The surface that this minibinder covered on Rod-determining factor A, from Haloferax volcanii, had three main parts: a long helix lined with hydrophobic side chains, the exposed edge of a strand beside it, and an arginine-rich stretch near the N-terminus. Every structure and outcome described here was computed rather than measured.

The target sequence: MRDSGRSVSRRGGRGPKIERIANRYGLDGLGDDLVDAWLGDGRAQRSLRELEGDVNKRLIRAALDEAGAHVLDGEAENFYRLLTGDDVTAGSRTDARNTLRERGVDVEQLEADIISYQSVYNYLKRHRNVEREDDDDDETDATEAGLATIRKLRSRLRTVTIDVVDRLVKAERVFIGAYEVEVDIRVTCTDCDTRMTPTALLSSGHCDCERERDE

The 90-residue starting binder: SEAIDQFLYFLSELVDLALEEIELALENNNYNSVTDYDMDDYTARVRVWASKKGTIYARVLAQVDVDGKPLEIEIDVRITPLGGSDDDDN

Predicted starting complex, target first:
Amino acid sequence: MRDSGRSVSRRGGRGPKIERIANRYGLDGLGDDLVDAWLGDGRAQRSLRELEGDVNKRLIRAALDEAGAHVLDGEAENFYRLLTGDDVTAGSRTDARNTLRERGVDVEQLEADIISYQSVYNYLKRHRNVEREDDDDDETDATEAGLATIRKLRSRLRTVTIDVVDRLVKAERVFIGAYEVEVDIRVTCTDCDTRMTPTALLSSGHCDCERERDE
Amino acid sequence: SEAIDQFLYFLSELVDLALEEIELALENNNYNSVTDYDMDDYTARVRVWASKKGTIYARVLAQVDVDGKPLEIEIDVRITPLGGSDDDDN
């Protein structure tokens, strides 16, 4: 024995990830392009979700260009889907990785450099401090889609856990008979210590500590 | 709905951490682990342990910021053996 504790760090370096990625992949003006697209200045206004996709497709195209690969129409979009999509099989994802490697892409670096939704948000709202005024999202539709996604994530956690256990039992590395897997998710607002389910959080319409049900 | 999308991003990340640590614990037969994650966008702690009855637990506890709100997200996974355990020995 041992060491009972581990630490994993994925700090990519100093400064906003958007700027580090722009520098690494030669995407001059990436940050300004995001601001312009976010505000709709000189082009159609884009949501943060759309910007996340836009950045990552540019990233993949740049990686392919750097490797000397000729990039066909739609290829970056297809690789983006294969590397990050929720409904992509492990086999298809592995095939996509191998194809990128064969073309000379450092796939491990590329995957570490994929820009998250949160990175786009932090860059625009915290680093560049840019606010956008009108967002006409239908809150009911967004809530319904969000609840569906939570159910899918809960189901995925349960189902993949079962698959792992079953696989290891077959391999005689885990010894358990019949079993069940339960998943529970809780959220606590640390400003007021209110504890809630993800469903309750989304149904209240925002993350503030809610006013109580009238008595 | 930017707050909803941020929350869903964090939840998806934390589900992945839970799965990774569960698989690692099962593969190594090690149910006494604590792993701390220091990521660009959040911090998290994942614990995997077992009771003497053989229930395996995994807990993710993460500190996140969703649209300016500090939240703690907790994910608990329990793998519970089923079956008449002992009681028939008499």

The binder's first helix lay along target residues Ile150, Leu153, Leu157 and Val164. Its fourth strand and the following loop paired with the target backbone from Ala178 to Thr190, while its first strand ran beside the target's Arg6 and Val8. Each candidate was made from the working design, the best version up to that point.

The first candidate put alanine in place of the binder's Glu27, which rested against the target's Leu168 and made a backbone hydrogen bond to Arg173. Predicted affinity stayed about level, and the swap was dropped. Alanine lost the leucine contact but kept the hydrogen bond, suggesting that the long side chain added little in this setting.

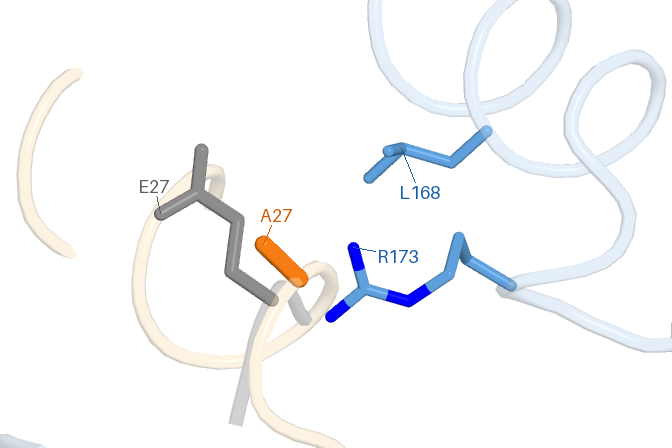
Alanine in place of Glu27, near target Leu168 and Arg173, with the old side chain gray, the new one orange and the target's residues blue. Each close-up shows one of several predicted models, with close polar atoms joined by dashes; the text counts only contacts that most of the models share.

Next came glutamine in place of Asp16, a binder helix residue that formed a salt bridge with the target's Arg156. This scored about even with the working design and was not kept. Glutamine hydrogen-bonded to the same arginine, so one polar contact may have stood in for another.

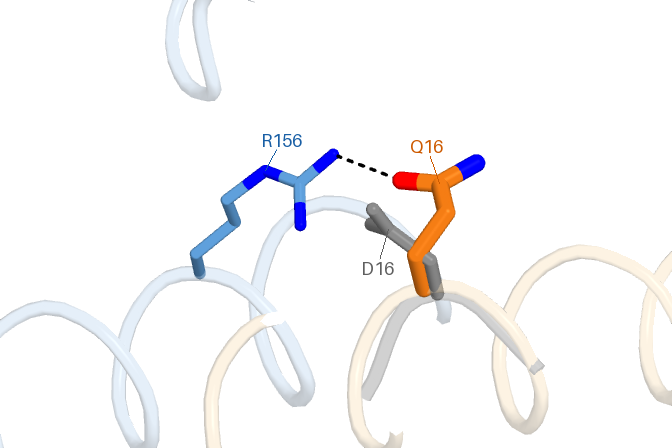
Glutamine in place of Asp16, with target Arg156.

On the fourth strand, lysine was tried in place of Arg78, which held the target's Glu182 through both backbone pairing and a salt bridge. Predicted binding was essentially unchanged, and arginine stayed. The pairing survived without the salt bridge, while the binder's Ser1 gained hydrogen bonds to the target's Glu139 and His206. Whether these changes offset each other was unclear.

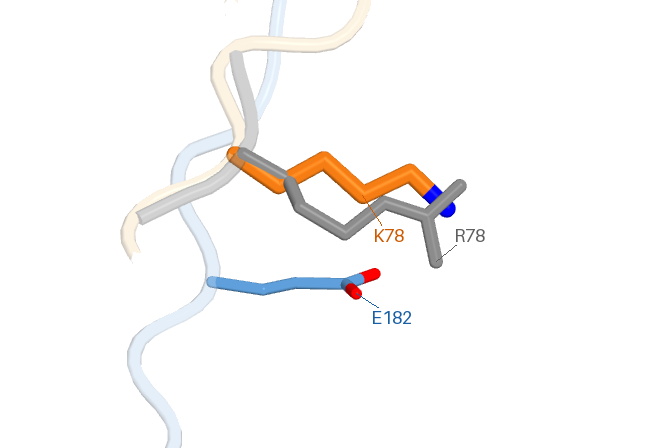
Lysine in place of Arg78, with target Glu182.

Another candidate combined glutamate in place of Asp5, valine in place of Leu8, glutamate in place of Val34 and serine in place of Asp76. Asp5 had met the target's Arg49 and Tyr117, and Leu8 its Thr149 and Ile150. Val34 had paired with the backbone of target Arg6, and Asp76 with that of the like-charged Asp184.

There was no clear predicted gain or loss, so the set was left behind. Glu5 added a hydrogen bond to target Tyr117, Val8 no longer reached Ile150, and both strand positions kept their pairing, with Ser76 removing the close approach of negative charges. Small benefits and costs may have cancelled.

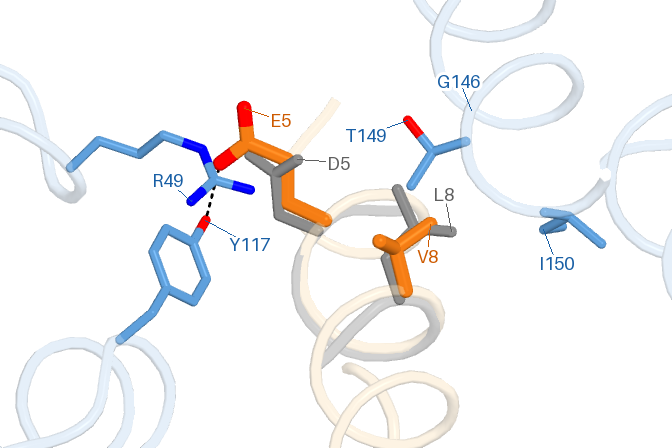
Valine in place of Leu8 and glutamate in place of Asp5, with target Arg49, Tyr117, Gly146, Thr149 and Ile150.

The binder's helix then received leucine in place of Ala18 and isoleucine in place of Glu23. Ala18 had only grazed the target's Leu157, while Glu23 lay against Val164 and formed a salt bridge with Arg167. The pair was predicted to stabilize the complex slightly and entered the working design.

Leu18 now settled against target Leu157, and Ile23 kept the Val164 contact without the salt bridge. The binder's Val15 and Leu26 also reached the target's Leu153 and Val165, respectively. Fuller hydrophobic cover probably suited this greasy helix face, though neither swap was tested alone.

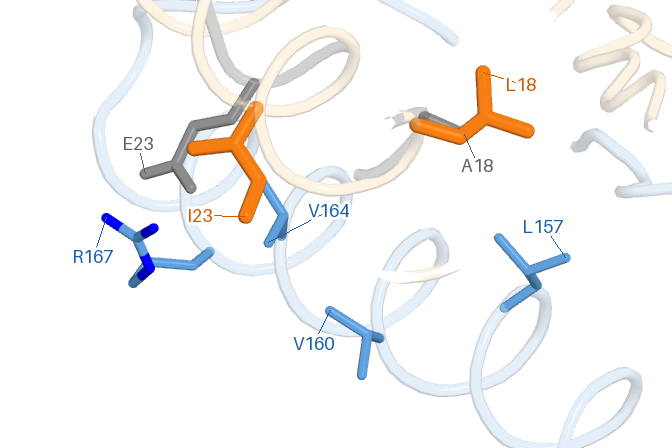
Isoleucine in place of Glu23 and leucine in place of Ala18, with target Leu157, Val160, Val164 and Arg167.

Glutamate in place of Val34 was then tried by itself, at the position that paired with the backbone of target Arg6. Predicted affinity rose slightly, and the swap was carried forward. The contacts were unchanged and offered no explanation, although a negative charge might be expected to suit such an arginine-rich neighborhood.

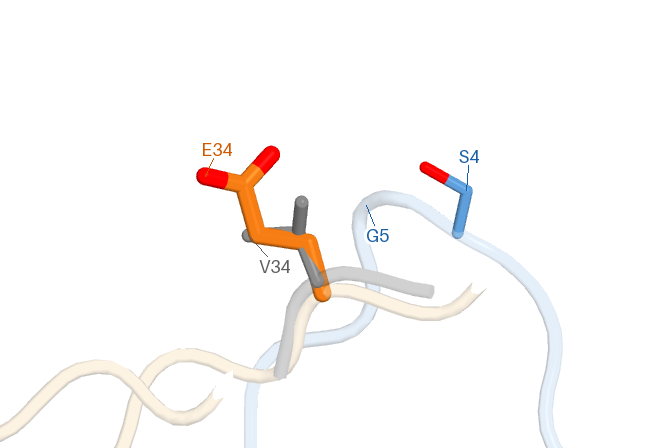
Glutamate in place of Val34, with target Ser4 and Gly5.

The next candidate carried valine in place of Leu8, aspartate in place of Asn32, valine in place of Thr35 and serine in place of Asp76. Leu8 had touched the target's Gly146, Thr149 and Ile150, and Asn32 had brushed its Asp3 and Ser4. Thr35 had leaned on target Arg6, and Asp76 still sat beside Asp184. Predicted binding was plainly stronger, and this became the working design.

Val8 met the target's Gln118, Gly146 and Thr149, Val35 lay against its Ser9 and Arg11, and Asp32 had no lasting partner. The binder's Asp36 lost its pairing with target Arg6, consistent with a shift along the N-terminal stretch. Ser76 kept its backbone pairing without the charge repulsion. That relief and the new packing may both have helped, but the swaps at 8 and 76 had already appeared in a neutral set, and no single change could be credited.

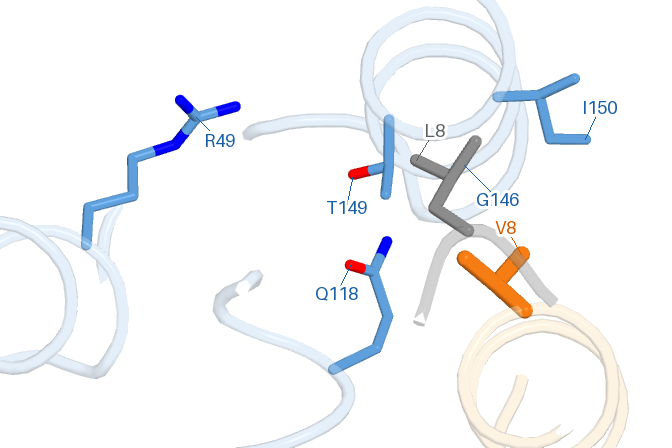
Valine in place of Leu8, with target Arg49, Gln118, Gly146, Thr149 and Ile150.

Just past the fourth strand, isoleucine went in place of Leu82, which paired with the backbone of target Ala178 and nestled against Ala178, Tyr179 and Glu180. The candidate scored below the working design and was discarded. Isoleucine made the same local contacts, so these did not explain the drop. Farther away, the binder's Glu27 and Lys69 lost salt bridges to the target's Arg167 and Glu210.

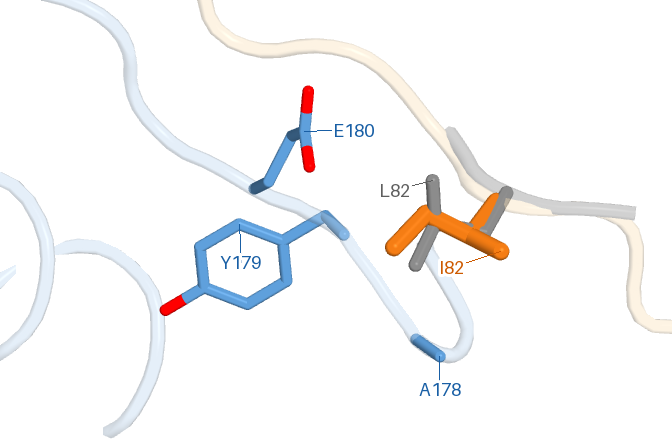
Isoleucine in place of Leu82, with target Ala178, Tyr179 and Glu180, and the old binder overlaid on the new pose.

A further set put histidine in place of Ser12, tryptophan in place of Met39, tyrosine in place of Glu72 and alanine in place of Arg78. Ser12 had hydrogen-bonded to the target's Ser116 and touched Leu153, and Met39 had rested on its Arg14. Glu72 had paired with target Thr188, and Arg78 had held Glu182. The result was a large predicted loss, and none of the swaps was kept.

The binder adopted a different pose, in which His12 and Trp39 found no stable partners. Tyr72 and Ala78 kept their backbone pairing, with the tyrosine lying against target Thr188 and Thr190, but the Glu182 salt bridge was gone. The larger rings may have fitted poorly, though the cause could not be isolated.

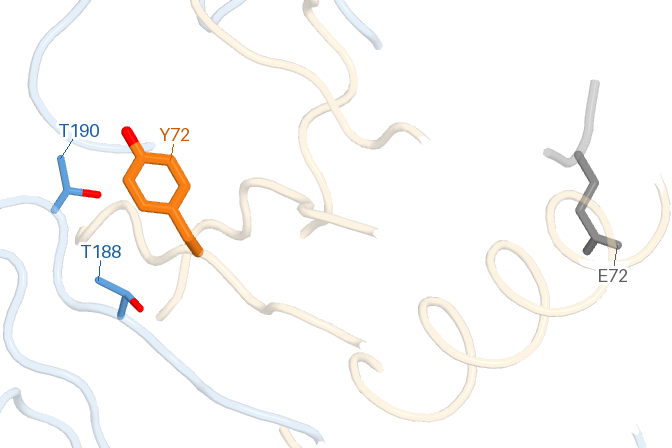
Tyrosine in place of Glu72, with target Thr188 and Thr190, and the old binder overlaid on the new pose.

Valine was then put in place of both Phe7 and Leu11. Phe7 had sat among the target's Val187, Pro198, Leu201 and Leu202, and Leu11 against its Ile150. Predicted affinity fell, leaving the working design as it was. Val7 reached only target Leu202, and Val11 touched Leu153 instead of Ile150. Shrinking both side chains probably removed too much hydrophobic bulk, and valine is also a poorer helix former.

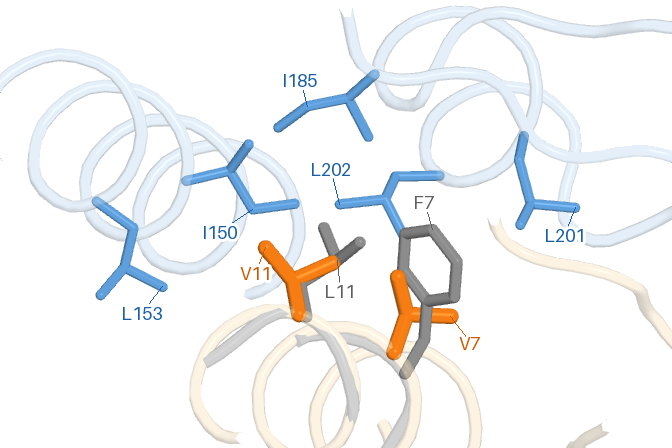
Valine in place of Phe7 and Leu11, with target Ile150, Leu153, Ile185, Leu201 and Leu202, and the old binder overlaid on the new pose.

Lysine in place of Arg78 came up again, with the arginine still paired and salt-bridged to the target's Glu182. This time the swap was predicted to destabilize the complex greatly, and it was rejected. Lysine kept both interactions, so the local contacts did not account for the result. Elsewhere, the binder's Glu2, Glu27 and Lys69 lost salt bridges to the target's Lys125, Arg167 and Glu210, although Glu2 gained one with Arg126. A swap's effect evidently could depend on the design around it.

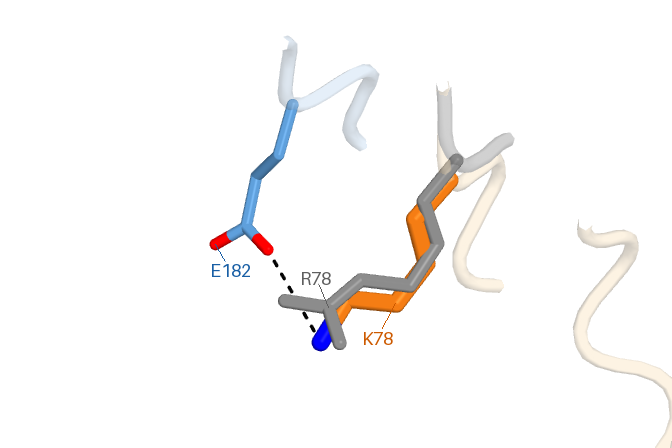
Lysine in place of Arg78, beside target Glu182.

The following candidate had tyrosine in place of Gln6, which scarcely reached the target's Arg126, and leucine in place of Val77, which touched its Leu157. Predicted binding hardly moved, and the pair was not adopted. Tyr6 spread across target Gln118, Tyr121 and Asn122, hydrogen-bonding to the asparagine, while Leu77 turned to Val181. Packing lost elsewhere, including that of the binder's Leu71 on target Cys189, may have offset these additions.

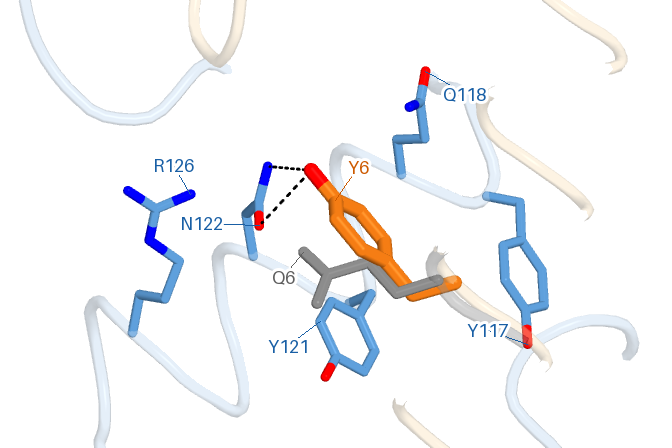
Tyrosine in place of Gln6, with target Tyr117, Gln118, Tyr121, Asn122 and Arg126, and the old binder overlaid on the new pose.

Tryptophan in place of Glu20 was tried together with arginine in place of Pro81. Glu20 had formed a salt bridge with the target's Arg14, and Pro81 had rested on its Ile176. Predicted binding was weaker, so both original residues stayed. Arg81 kept that contact and hydrogen-bonded to the backbone of target Phe175, but Trp20 had no steady partner, and the binder's Ile79 lost touch with target Tyr179. Giving up a charge pair, or proline's rigidity, may have outweighed the new bond.

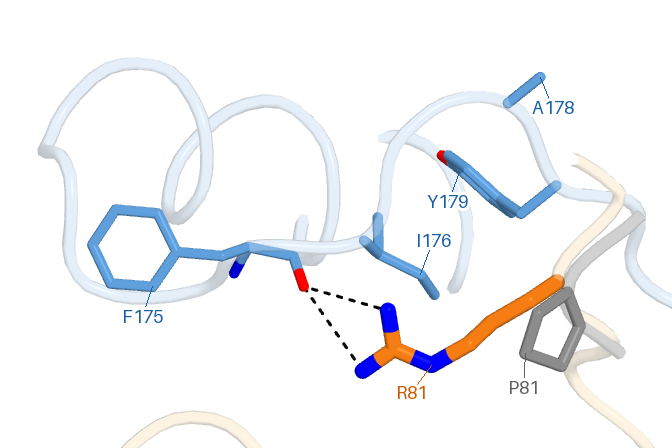
Arginine in place of Pro81, with target Phe175, Ile176, Ala178 and Tyr179, and the old binder overlaid on the new pose.

Another combination used leucine in place of Phe7, isoleucine in place of Val8, glutamate in place of Asp36 and threonine in place of Pro70. Phe7 had occupied its hydrophobic pocket, and Val8 had touched the target's Gln118, Gly146 and Thr149. Asp36 had paired with target Ser9 and Arg11 and formed a salt bridge with Arg10, while Pro70 had met the target's Thr190 and Asp191. The set scored about level with the working design and was not retained.

Leu7 touched only target Leu202, but Ile8 reached Ile150. Glu36 paired with the target's Arg6 and Val8, and Thr70 preserved the hydrogen bonds to Thr190. Extra bulk at binder position 8 may have compensated for less at 7, and the N-terminal stretch seemed to allow more than one alignment.

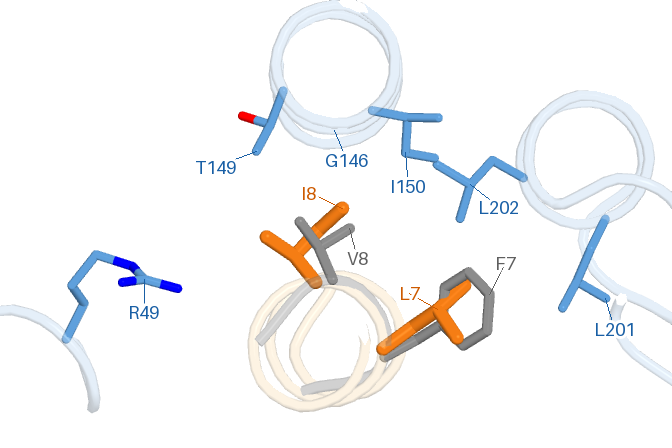
Isoleucine in place of Val8 and leucine in place of Phe7, with target Arg49, Gly146, Thr149, Ile150, Leu201 and Leu202, and the old binder overlaid on the new pose.

The best design overall was the seventh candidate, which carried Val8, Leu18, Ile23, Asp32, Glu34, Val35 and Ser76. Its predicted binding was far stronger than that of the starting binder, and its interface was modelled with confidence.

Its sequence: SEAIDQFVYFLSELVDLLLEEIILALENNNYDSEVDYDMDDYTARVRVWASKKGTIYARVLAQVDVDGKPLEIEISVRITPLGGSDDDDN

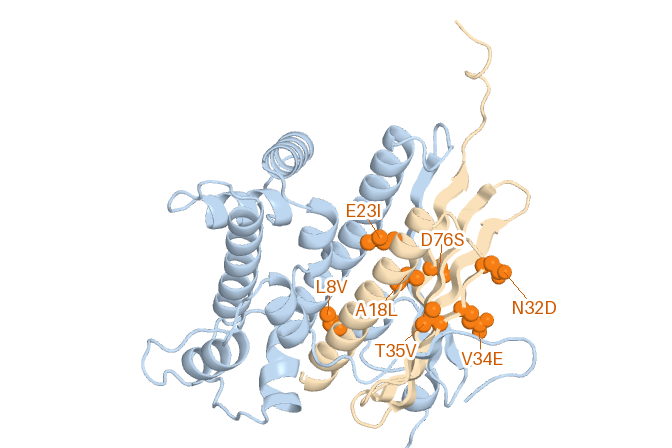
The whole final complex, with the target pale blue, the binder pale orange and the side chains that differ from the start as orange spheres.

The predictions favored a binder with a continuous hydrophobic helix face: substantial side chains at 7 and 11 for the target's Leu202 pocket and Ile150, followed by aliphatic residues at 15, 18, 19, 23 and 26 along the target's Leu157 to Val165. They favored backbone pairing from binder position 70 to 82, with neutral serine at 76 facing target Asp184, arginine at 78 facing Glu182, and leucine at 82. Toward the target's basic N-terminal region, the best design offered acidic residues at 20, 34 and 36 and a valine at 35.

The changes to avoid, by the same predictions, were shrinking binder positions 7 and 11 together, putting isoleucine at 82, and replacing Arg78 in the improved design. Sets that placed bulky rings at 12, 20 or 39 were also disfavored, and those rings found nothing on the target to hold.